User: The target is a DUF7793 domain-containing protein from Cryomorphaceae, or possibly one domain of it.

Target sequence: MTEKKLDLGNCTLEALEWDVVELHINPEQILQPDDVRKIFDEIHKKFPKGKTLMVTAGDKATLSPEARELASSEDITHQILADAIVTEHYSHQMSSNFFVRYNQPYRPTKLFKTIEEAKDWLKSYAAE

Starting binder, a 78-residue minibinder: GLSPAQRRRLARIIELLRAYMENGEYDEEFIEELDAAMEELPDDKVKEFISAMAEGLGISEKELRKQIFKAFKEYYDN

This is the structural model for those sequences.
């Protein structure tokens, strides 16, 4: 089963080039652990070619501390090899950096200011 | 252990977060100092730094993460 784009209500998943899946969090949403579980379940079921995750967010969108911890865990996925977090807002970069450093994600995880930079980094995972 | 410079930064962060917890007004300096610590610290020192922060504030790490999340969200929303 393959999808191009899936709307989950509070976020969307979209297949991009180079086996990248984009998770876009809708404006003002705060994702919870159950949202994270559903996201990865849907990635597994409907985006089986996806190798990496790029996370983008609308204005004031975020994840709860518990959701961030879960998303960083070993057990949440065996499919996704790396995460790129895209945020243009300085405060989002700082909060993402804190939680990434505190949670010490199981998968390689990097922050980027632009989608282009994130895609360039994630592309290396598709080549192998 | 934390270096003297890291301990000075920790003490400043504790002071700023304590003020936030007591009066509800965060200082942008808190956010900047915490971010600087996260950029500076090697991975094996991050947990020690956060644990010491919670101990200095007399709260659990779970509560500390809530306070940090709340401060970041307030900073972003304003």
């Amino acid at each position: 089963m393959t999808e191009k784009k899936l709307d989950l209500g509070n976020c969307t998943l979209e297949a991009l080039e180079w086996d990248v899946v984009e998770l876009h969090i809708n404006p003002e949403q705060i994702l919870q652990p159950d949202d994270v579980r559903k996201i990865f379940d849907e990635i597994h079921k409907k985006f089986p070619k996806g190798k990496t995750l790029m996370v983008t967010a609308g204005d004031k969108a975020t994840l709860s501390p518990e959701a961030r911890e879960l998303a960083s865990s070993e057990d949440i996925t065996h499919q996704i090899l790396a995460d790129a977090i895209v945020t243009e807002h300085y405060s989002h970069q700082m909060s993402s950096n804190f939680f990434v450093r505190y949670n010490q994600p199981y998968r390689p995880t990097k922050l980027f200011k632009t989608i282009e930079e994130a895609k360039d980094w994630l592309k290396s995972y598709a080549a192998e | 252990g934390l270096s003297p410079a890291q301990r000075r930064r920790l003490a400043r962060i504790i002071e700023l977060l304590r003020a936030y917890m007591e009066n509800g007004e965060y200082d942008e300096e808190f956010i900047e100092e915490l971010d600087a610590a996260m950029e500076e610290l090697p991975d094996d020192k991050v947990k020690e730094f956060i644990s010491a922060m919670a101990e200095g504030l007399g709260i659990s790490e779970k509560e500390l993460r809530k306070q940090i999340f709340k401060a970041f969200k307030e900073y972003y929303d304003n």

Where does it sit?

Advisor: Against a helical stretch of the target from Y90 to Y102, rich in aromatic side chains, plus P65 and nearby loops carrying I30, D59 to S64 and Q104. All structures and binding effects here are computed, not measured.

User: Binder L41 hydrogen-bonds through backbone to target R101, and binder I68 rests against target F98. Would L41D+I68N change binding?

Advisor: Yes, it is predicted to be far weaker, with no reliable bound arrangement. Both edits trade hydrophobic side chains for polar ones, and either could be responsible.

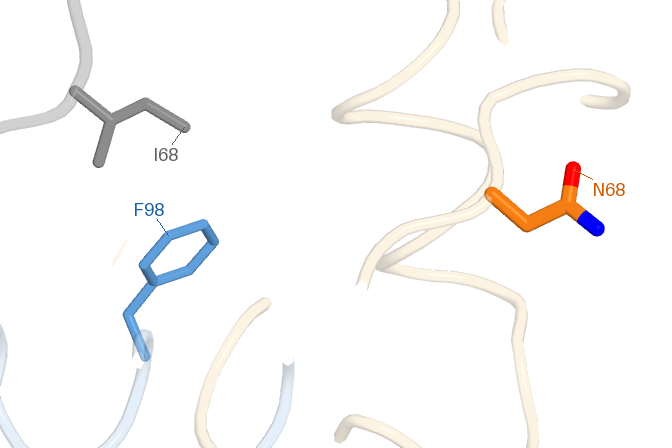
I68N near target F98, overlaid on the earlier pose, with the old side chain gray, the new one orange and target residues blue. The close-ups each come from a single predicted structure, whose polar contacts are dashed; the text follows the consensus of the predictions, so the two can differ.

User: F69, in the binder's fourth helix, lies against target T62, S64 and P65. How is binding affected by F69Y?

Advisor: Negatively, in the prediction. The tyrosine meets target Q93 and F99 instead, and binder K73 loses target I30. The added hydroxyl probably fits the original niche poorly.

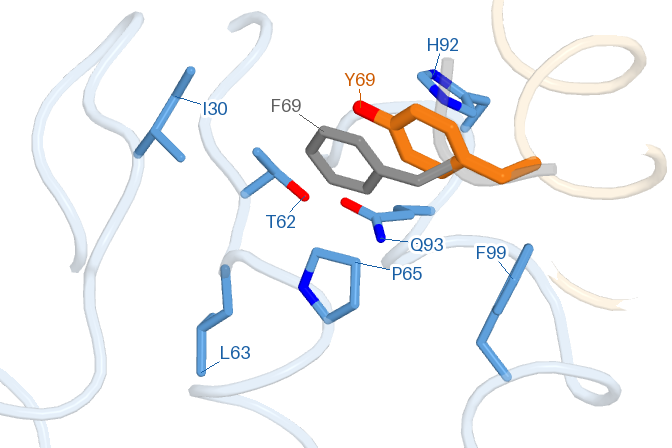
F69Y with target T62, L63, P65, Q93 and F99.

User: Binder E39 hydrogen-bonds to target N97. Can I order E39L+F69S, which also replaces that ring, without losing binding?

Advisor: No, predicted binding drops steeply, and no convincing complex forms. Leucine cannot make that hydrogen bond and serine cannot fill the ring's space, but their effects aren't separable.

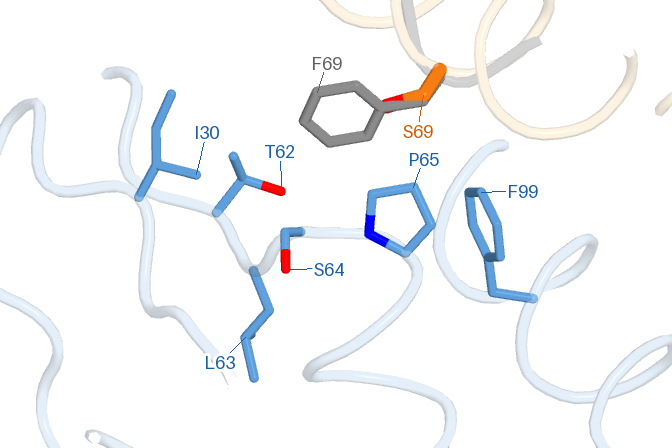
F69S overlaid on the earlier pose, near target T62, S64 and P65.

User: Binder I50 touches target F98 and Y102, while binder D77 grazes target K60. Is I50V+D77N an improvement?

Advisor: Yes, a predicted improvement, and it becomes the working design. Both positions keep their partners, and binder F69 adds target L63. The smaller valine may let the helices settle closer, though neither edit is tried alone.

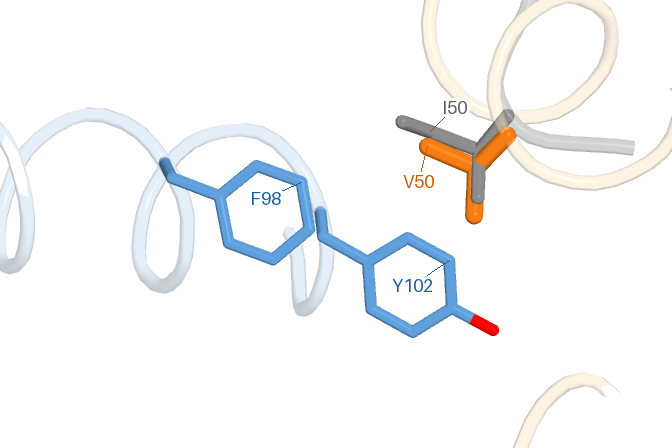
I50V beside target F98 and Y102.

User: Binder F72 covers target M94, S95 and F98, and binder Y75 covers target S91 and M94. Would F72Y+Y75I bind any differently?

Advisor: Yes, more weakly, as modelled. Y72 hydrogen-bonds to the backbone of target M94, and I75 makes no lasting contact. One polar bond apparently cannot replace the packing of two rings.

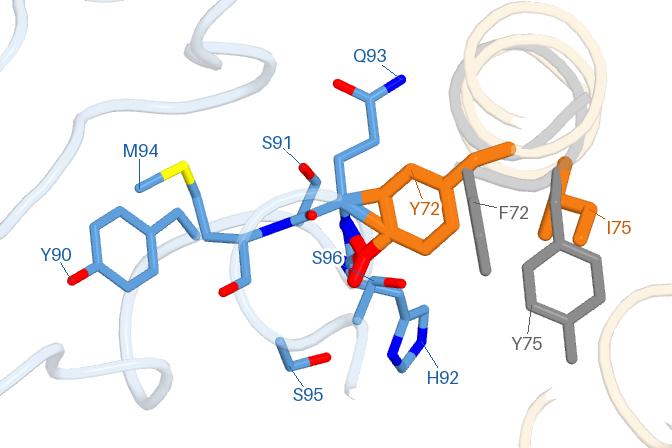
F72Y+Y75I near target S91, M94 and S95.

User: Binder K47 leans on target Y102, and I68 still meets target F98. What does K47L+I68V do to binding?

Advisor: Predicted binding suffers badly. Both keep their partners, L47 adds target Q104, and binder D35 gains a hydrogen bond to target N97, so the contacts don't explain the loss.

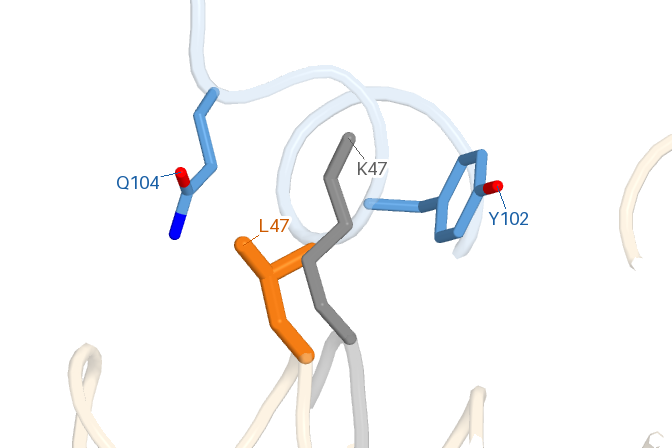
K47L with target Y102 and Q104.

User: Binder K66 has no consistent target partner. Is K66R safe to order?

Advisor: Yes, predicted binding holds steady. The arginine forms a salt bridge with target E66, perhaps too exposed to water to add much. The edit isn't kept.

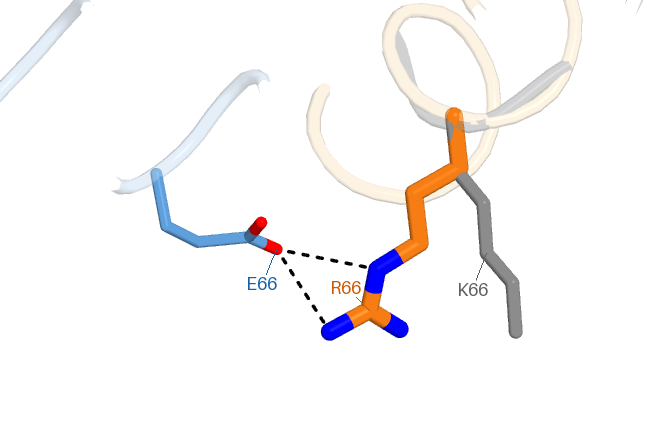
K66R and target E66.

User: Binder D43 forms a salt bridge with target R101 and a backbone hydrogen bond to target Q104. Binder F69 now contacts target T62 through P65, plus F99. Does D43N+F69I improve binding?

Advisor: No, it is a large predicted regression, without a dependable docked structure. The mutant gives up both a charge and a flat ring, and either loss could matter.

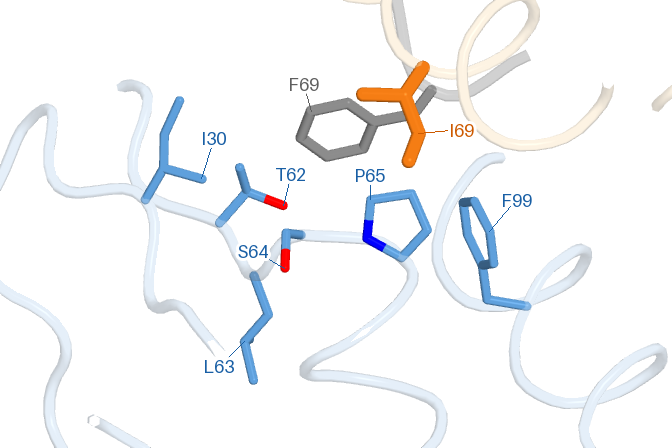
F69I overlaid on the earlier pose, near target L63, P65 and F99.

User: Would F69K alone, at that same spot, change binding?

Advisor: Yes, it is predicted to be much weaker, again with no trustworthy pose. A flexible, charged chain likely suits this partly hydrophobic niche poorly. Given the tyrosine result too, the site seems to favor phenylalanine's shape and nonpolar edge.

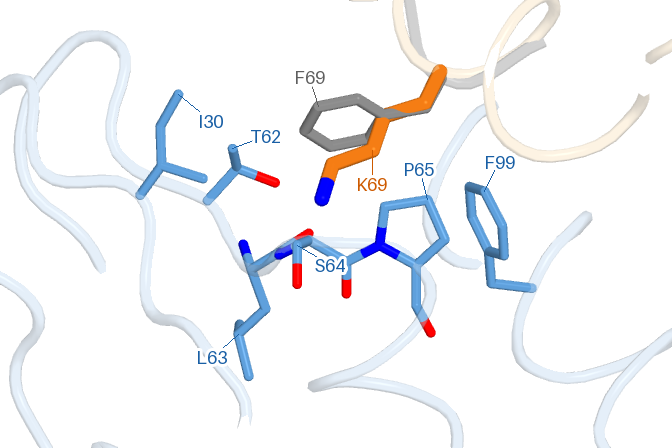
F69K overlaid on the earlier pose, near target L63, P65 and F99.

User: L34, in the binder's second helix, touches target F98. How does L34F affect binding?

Advisor: Negatively, by the calculation. F34 still meets F98, but binder F72 loses it, and the hydrogen bonds to target N97 and Q104 go, despite new contacts elsewhere. The larger ring may crowd its neighbors.

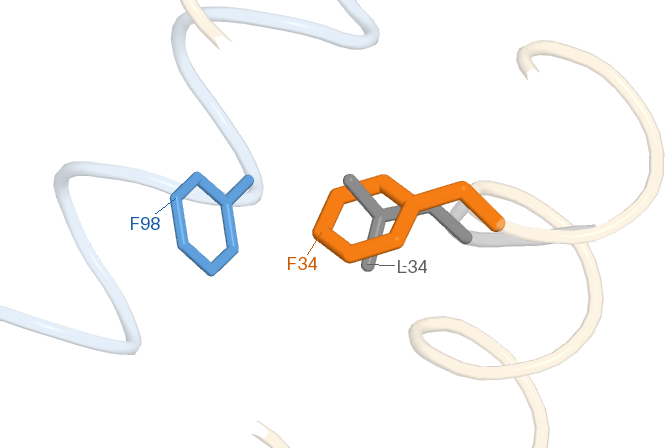
L34F beside target F98.

User: Binder R65 makes a salt bridge with target E69 and lies against target Y102. Can I order R65V without losing binding?

Advisor: Yes, binding is expected to improve, and the edit joins the working design. The salt bridge goes, but valine nestles against target P65, F99 and Y102. Compact hydrophobic packing seems worth more here than the charge pair.

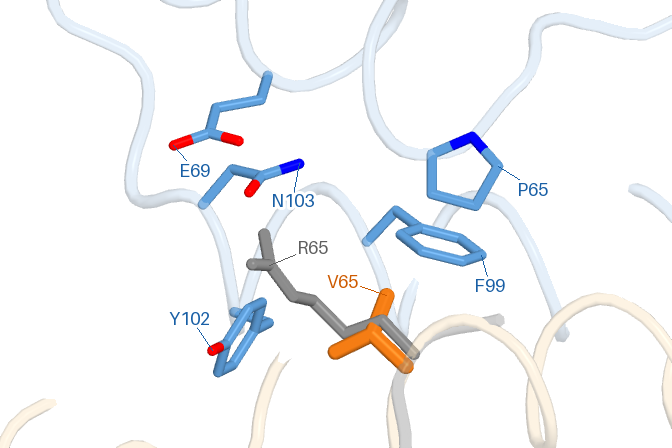
R65V with target P65, E69, F99 and Y102.

User: Binder D35 touches target M94, and binder L41 has that backbone bond to target R101. Is D35E+L41K an improvement?

Advisor: No, a severe predicted regression, with no credible binding mode. Both mutants that put a charge at 41 fare badly, so leucine may support its loop, but each carries a second edit.

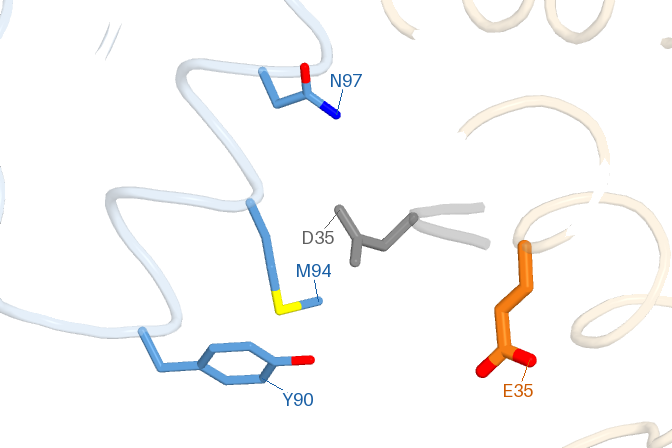
D35E overlaid on the earlier pose, near target Y90, M94 and N97.

User: Binder E28 has no regular target contact, and binder K66 now just brushes target E66. Would E28K+K66R bind differently?

Advisor: Yes, more strongly in the prediction, so both edits enter the working design. Neither new residue holds a target contact, leaving the gain unexplained. K66R was neutral earlier, which hints at E28K, but that was before R65V.

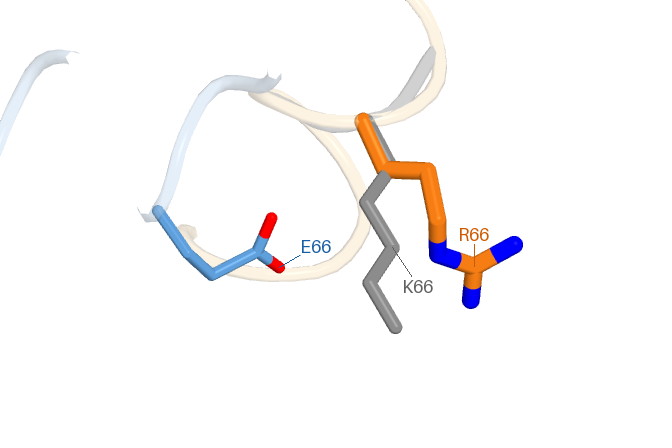
K66R near target E66.

User: D27 sits in a binder loop, without a target partner. How is binding affected by D27L?

Advisor: Negatively, as computed. L27 doesn't engage the target either, but contacts shift, and binder I31 and D35 lose target M94. Aspartate may help position the start of the second helix.

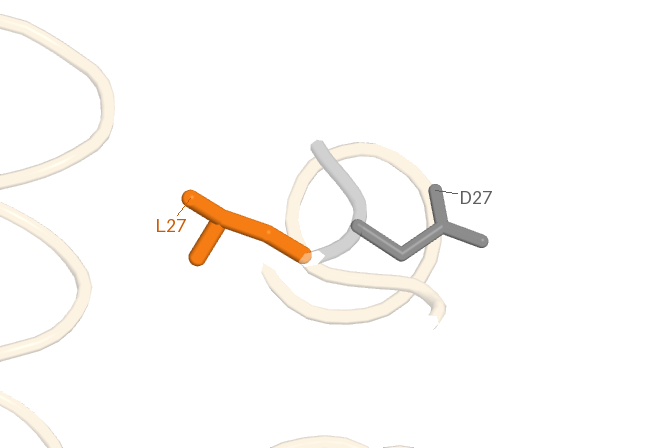
D27L, with no target residue close enough to draw.

User: L64, in the binder's fourth helix, also lacks a target partner. Can I safely order L64A?

Advisor: Yes, predicted binding stays about level. Alanine likewise stays clear of the target, and gains and losses elsewhere seem to balance. The working design keeps leucine.

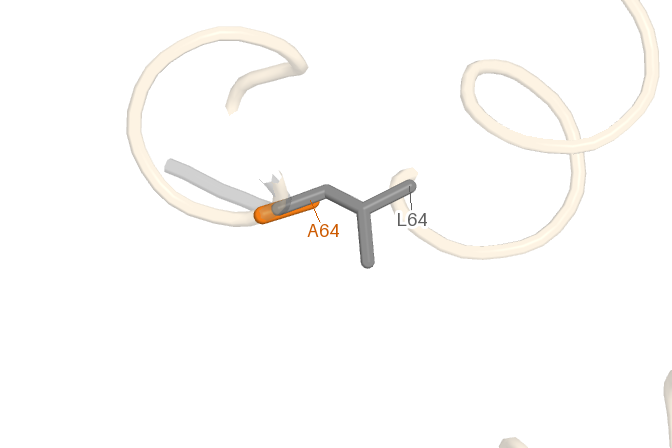
L64A, with no target residue nearby.

User: The binder's first residue, G1, has no target contact. Does G1S improve binding?

Advisor: No, predicted binding is neither better nor worse, and it isn't adopted. Serine also makes no contact, as suits a chain end away from the site.

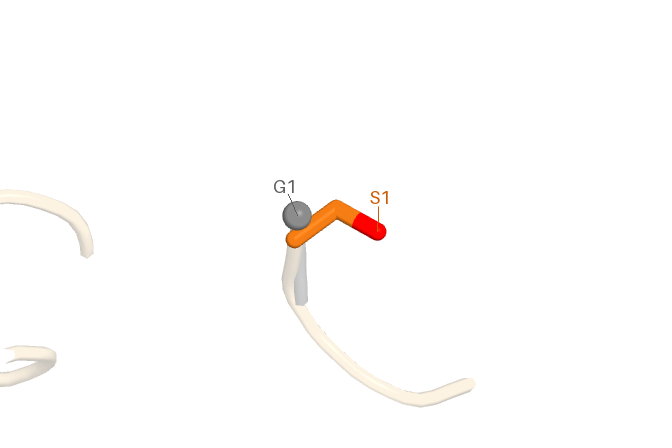
G1S, with no target residue in view.

User: Would I68F, replacing the binder isoleucine against target F98, bind any differently?

Advisor: Yes, more weakly, the modelling suggests. The ring still touches F98, but binder D43 loses target Q104 and binder Y76 loses target D59. As at 34, extra bulk may nudge the interface out of place.

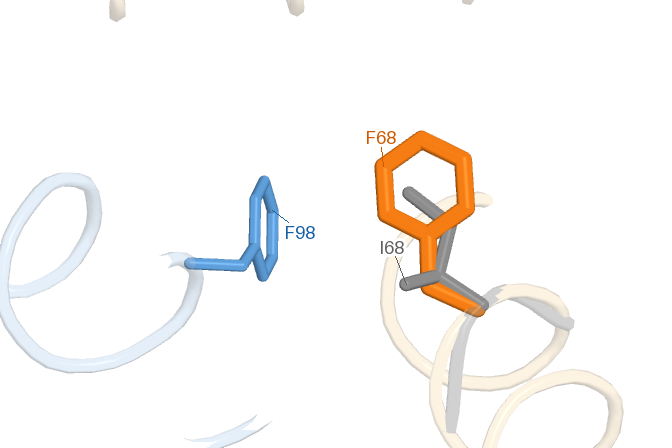
I68F beside target F98.

User: How is binding affected by G1S+D27L, at two binder positions without target partners?

Advisor: Negatively, in the prediction. Neither new residue reaches the target, and binder I31 and D35 again lose target M94. The single mutants point to D27L as the cause.

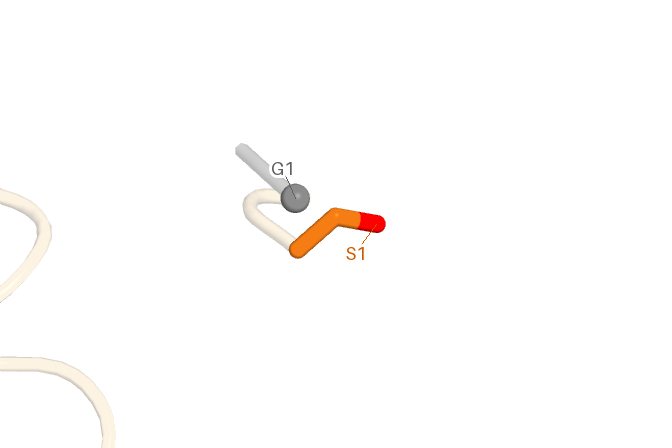
G1S, with no target residue near enough to show.

User: Binder E61 hydrogen-bonds to target Y102. Binder Y76 hydrogen-bonds to target D59 and the K60 backbone, and also touches target H89, S91 and H92. Can I order E61D+Y76L without losing binding?

Advisor: No, predicted binding falls sharply, and no pose is convincing. Leucine lacks the ring and hydroxyl, and aspartate has a shorter reach, so both edits may contribute.

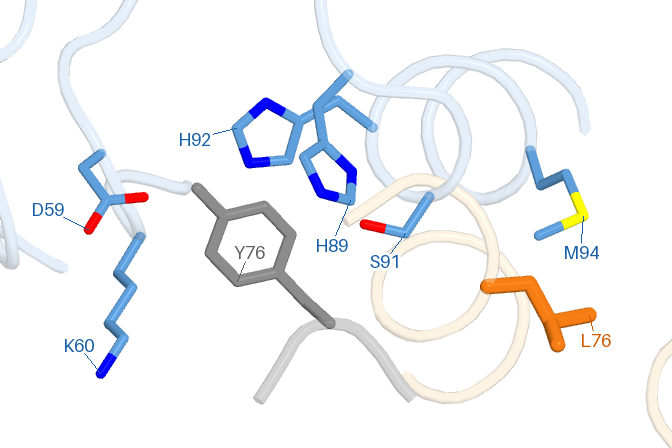
Y76L overlaid on the earlier pose, near target D59, K60, H89, S91 and H92.

User: Which design comes out best?

Advisor: The one carrying E28K+I50V+R65V+K66R+D77N. It is predicted to bind far better than the start, with a confidently modelled interface.

Final sequence: GLSPAQRRRLARIIELLRAYMENGEYDKEFIEELDAAMEELPDDKVKEFVSAMAEGLGISEKELVRQIFKAFKEYYNN

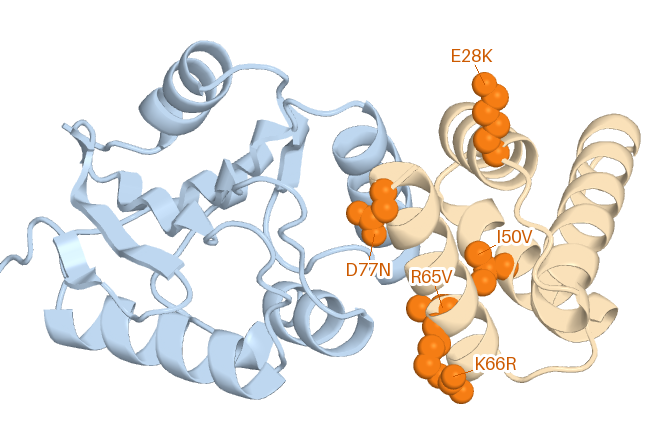
The final complex, with the target pale blue, the binder pale orange and side chains that differ from the start as orange spheres.

User: So what does this target want from a binder?

Advisor: The predictions favor close hydrophobic packing around target F98, F99 and Y102, using modest aliphatic side chains: binder L34, V50, V65 and I68. They favor phenylalanine at binder 69, against target T62 through P65. Edits to the aromatic residues F72, Y75 and Y76 come only in pairs, but support keeping them along target S91 to F98, with Y76 reaching target D59 and K60.

Around that core, the best design retains polar links from binder E39 to target N97, L41 and D43 to target R101, and E61 to target Y102, though none is tested alone. The predictions argue against phenylalanine at binder 34 or 68, polar replacements at 69, and leucine for D27, even though that residue doesn't touch the target.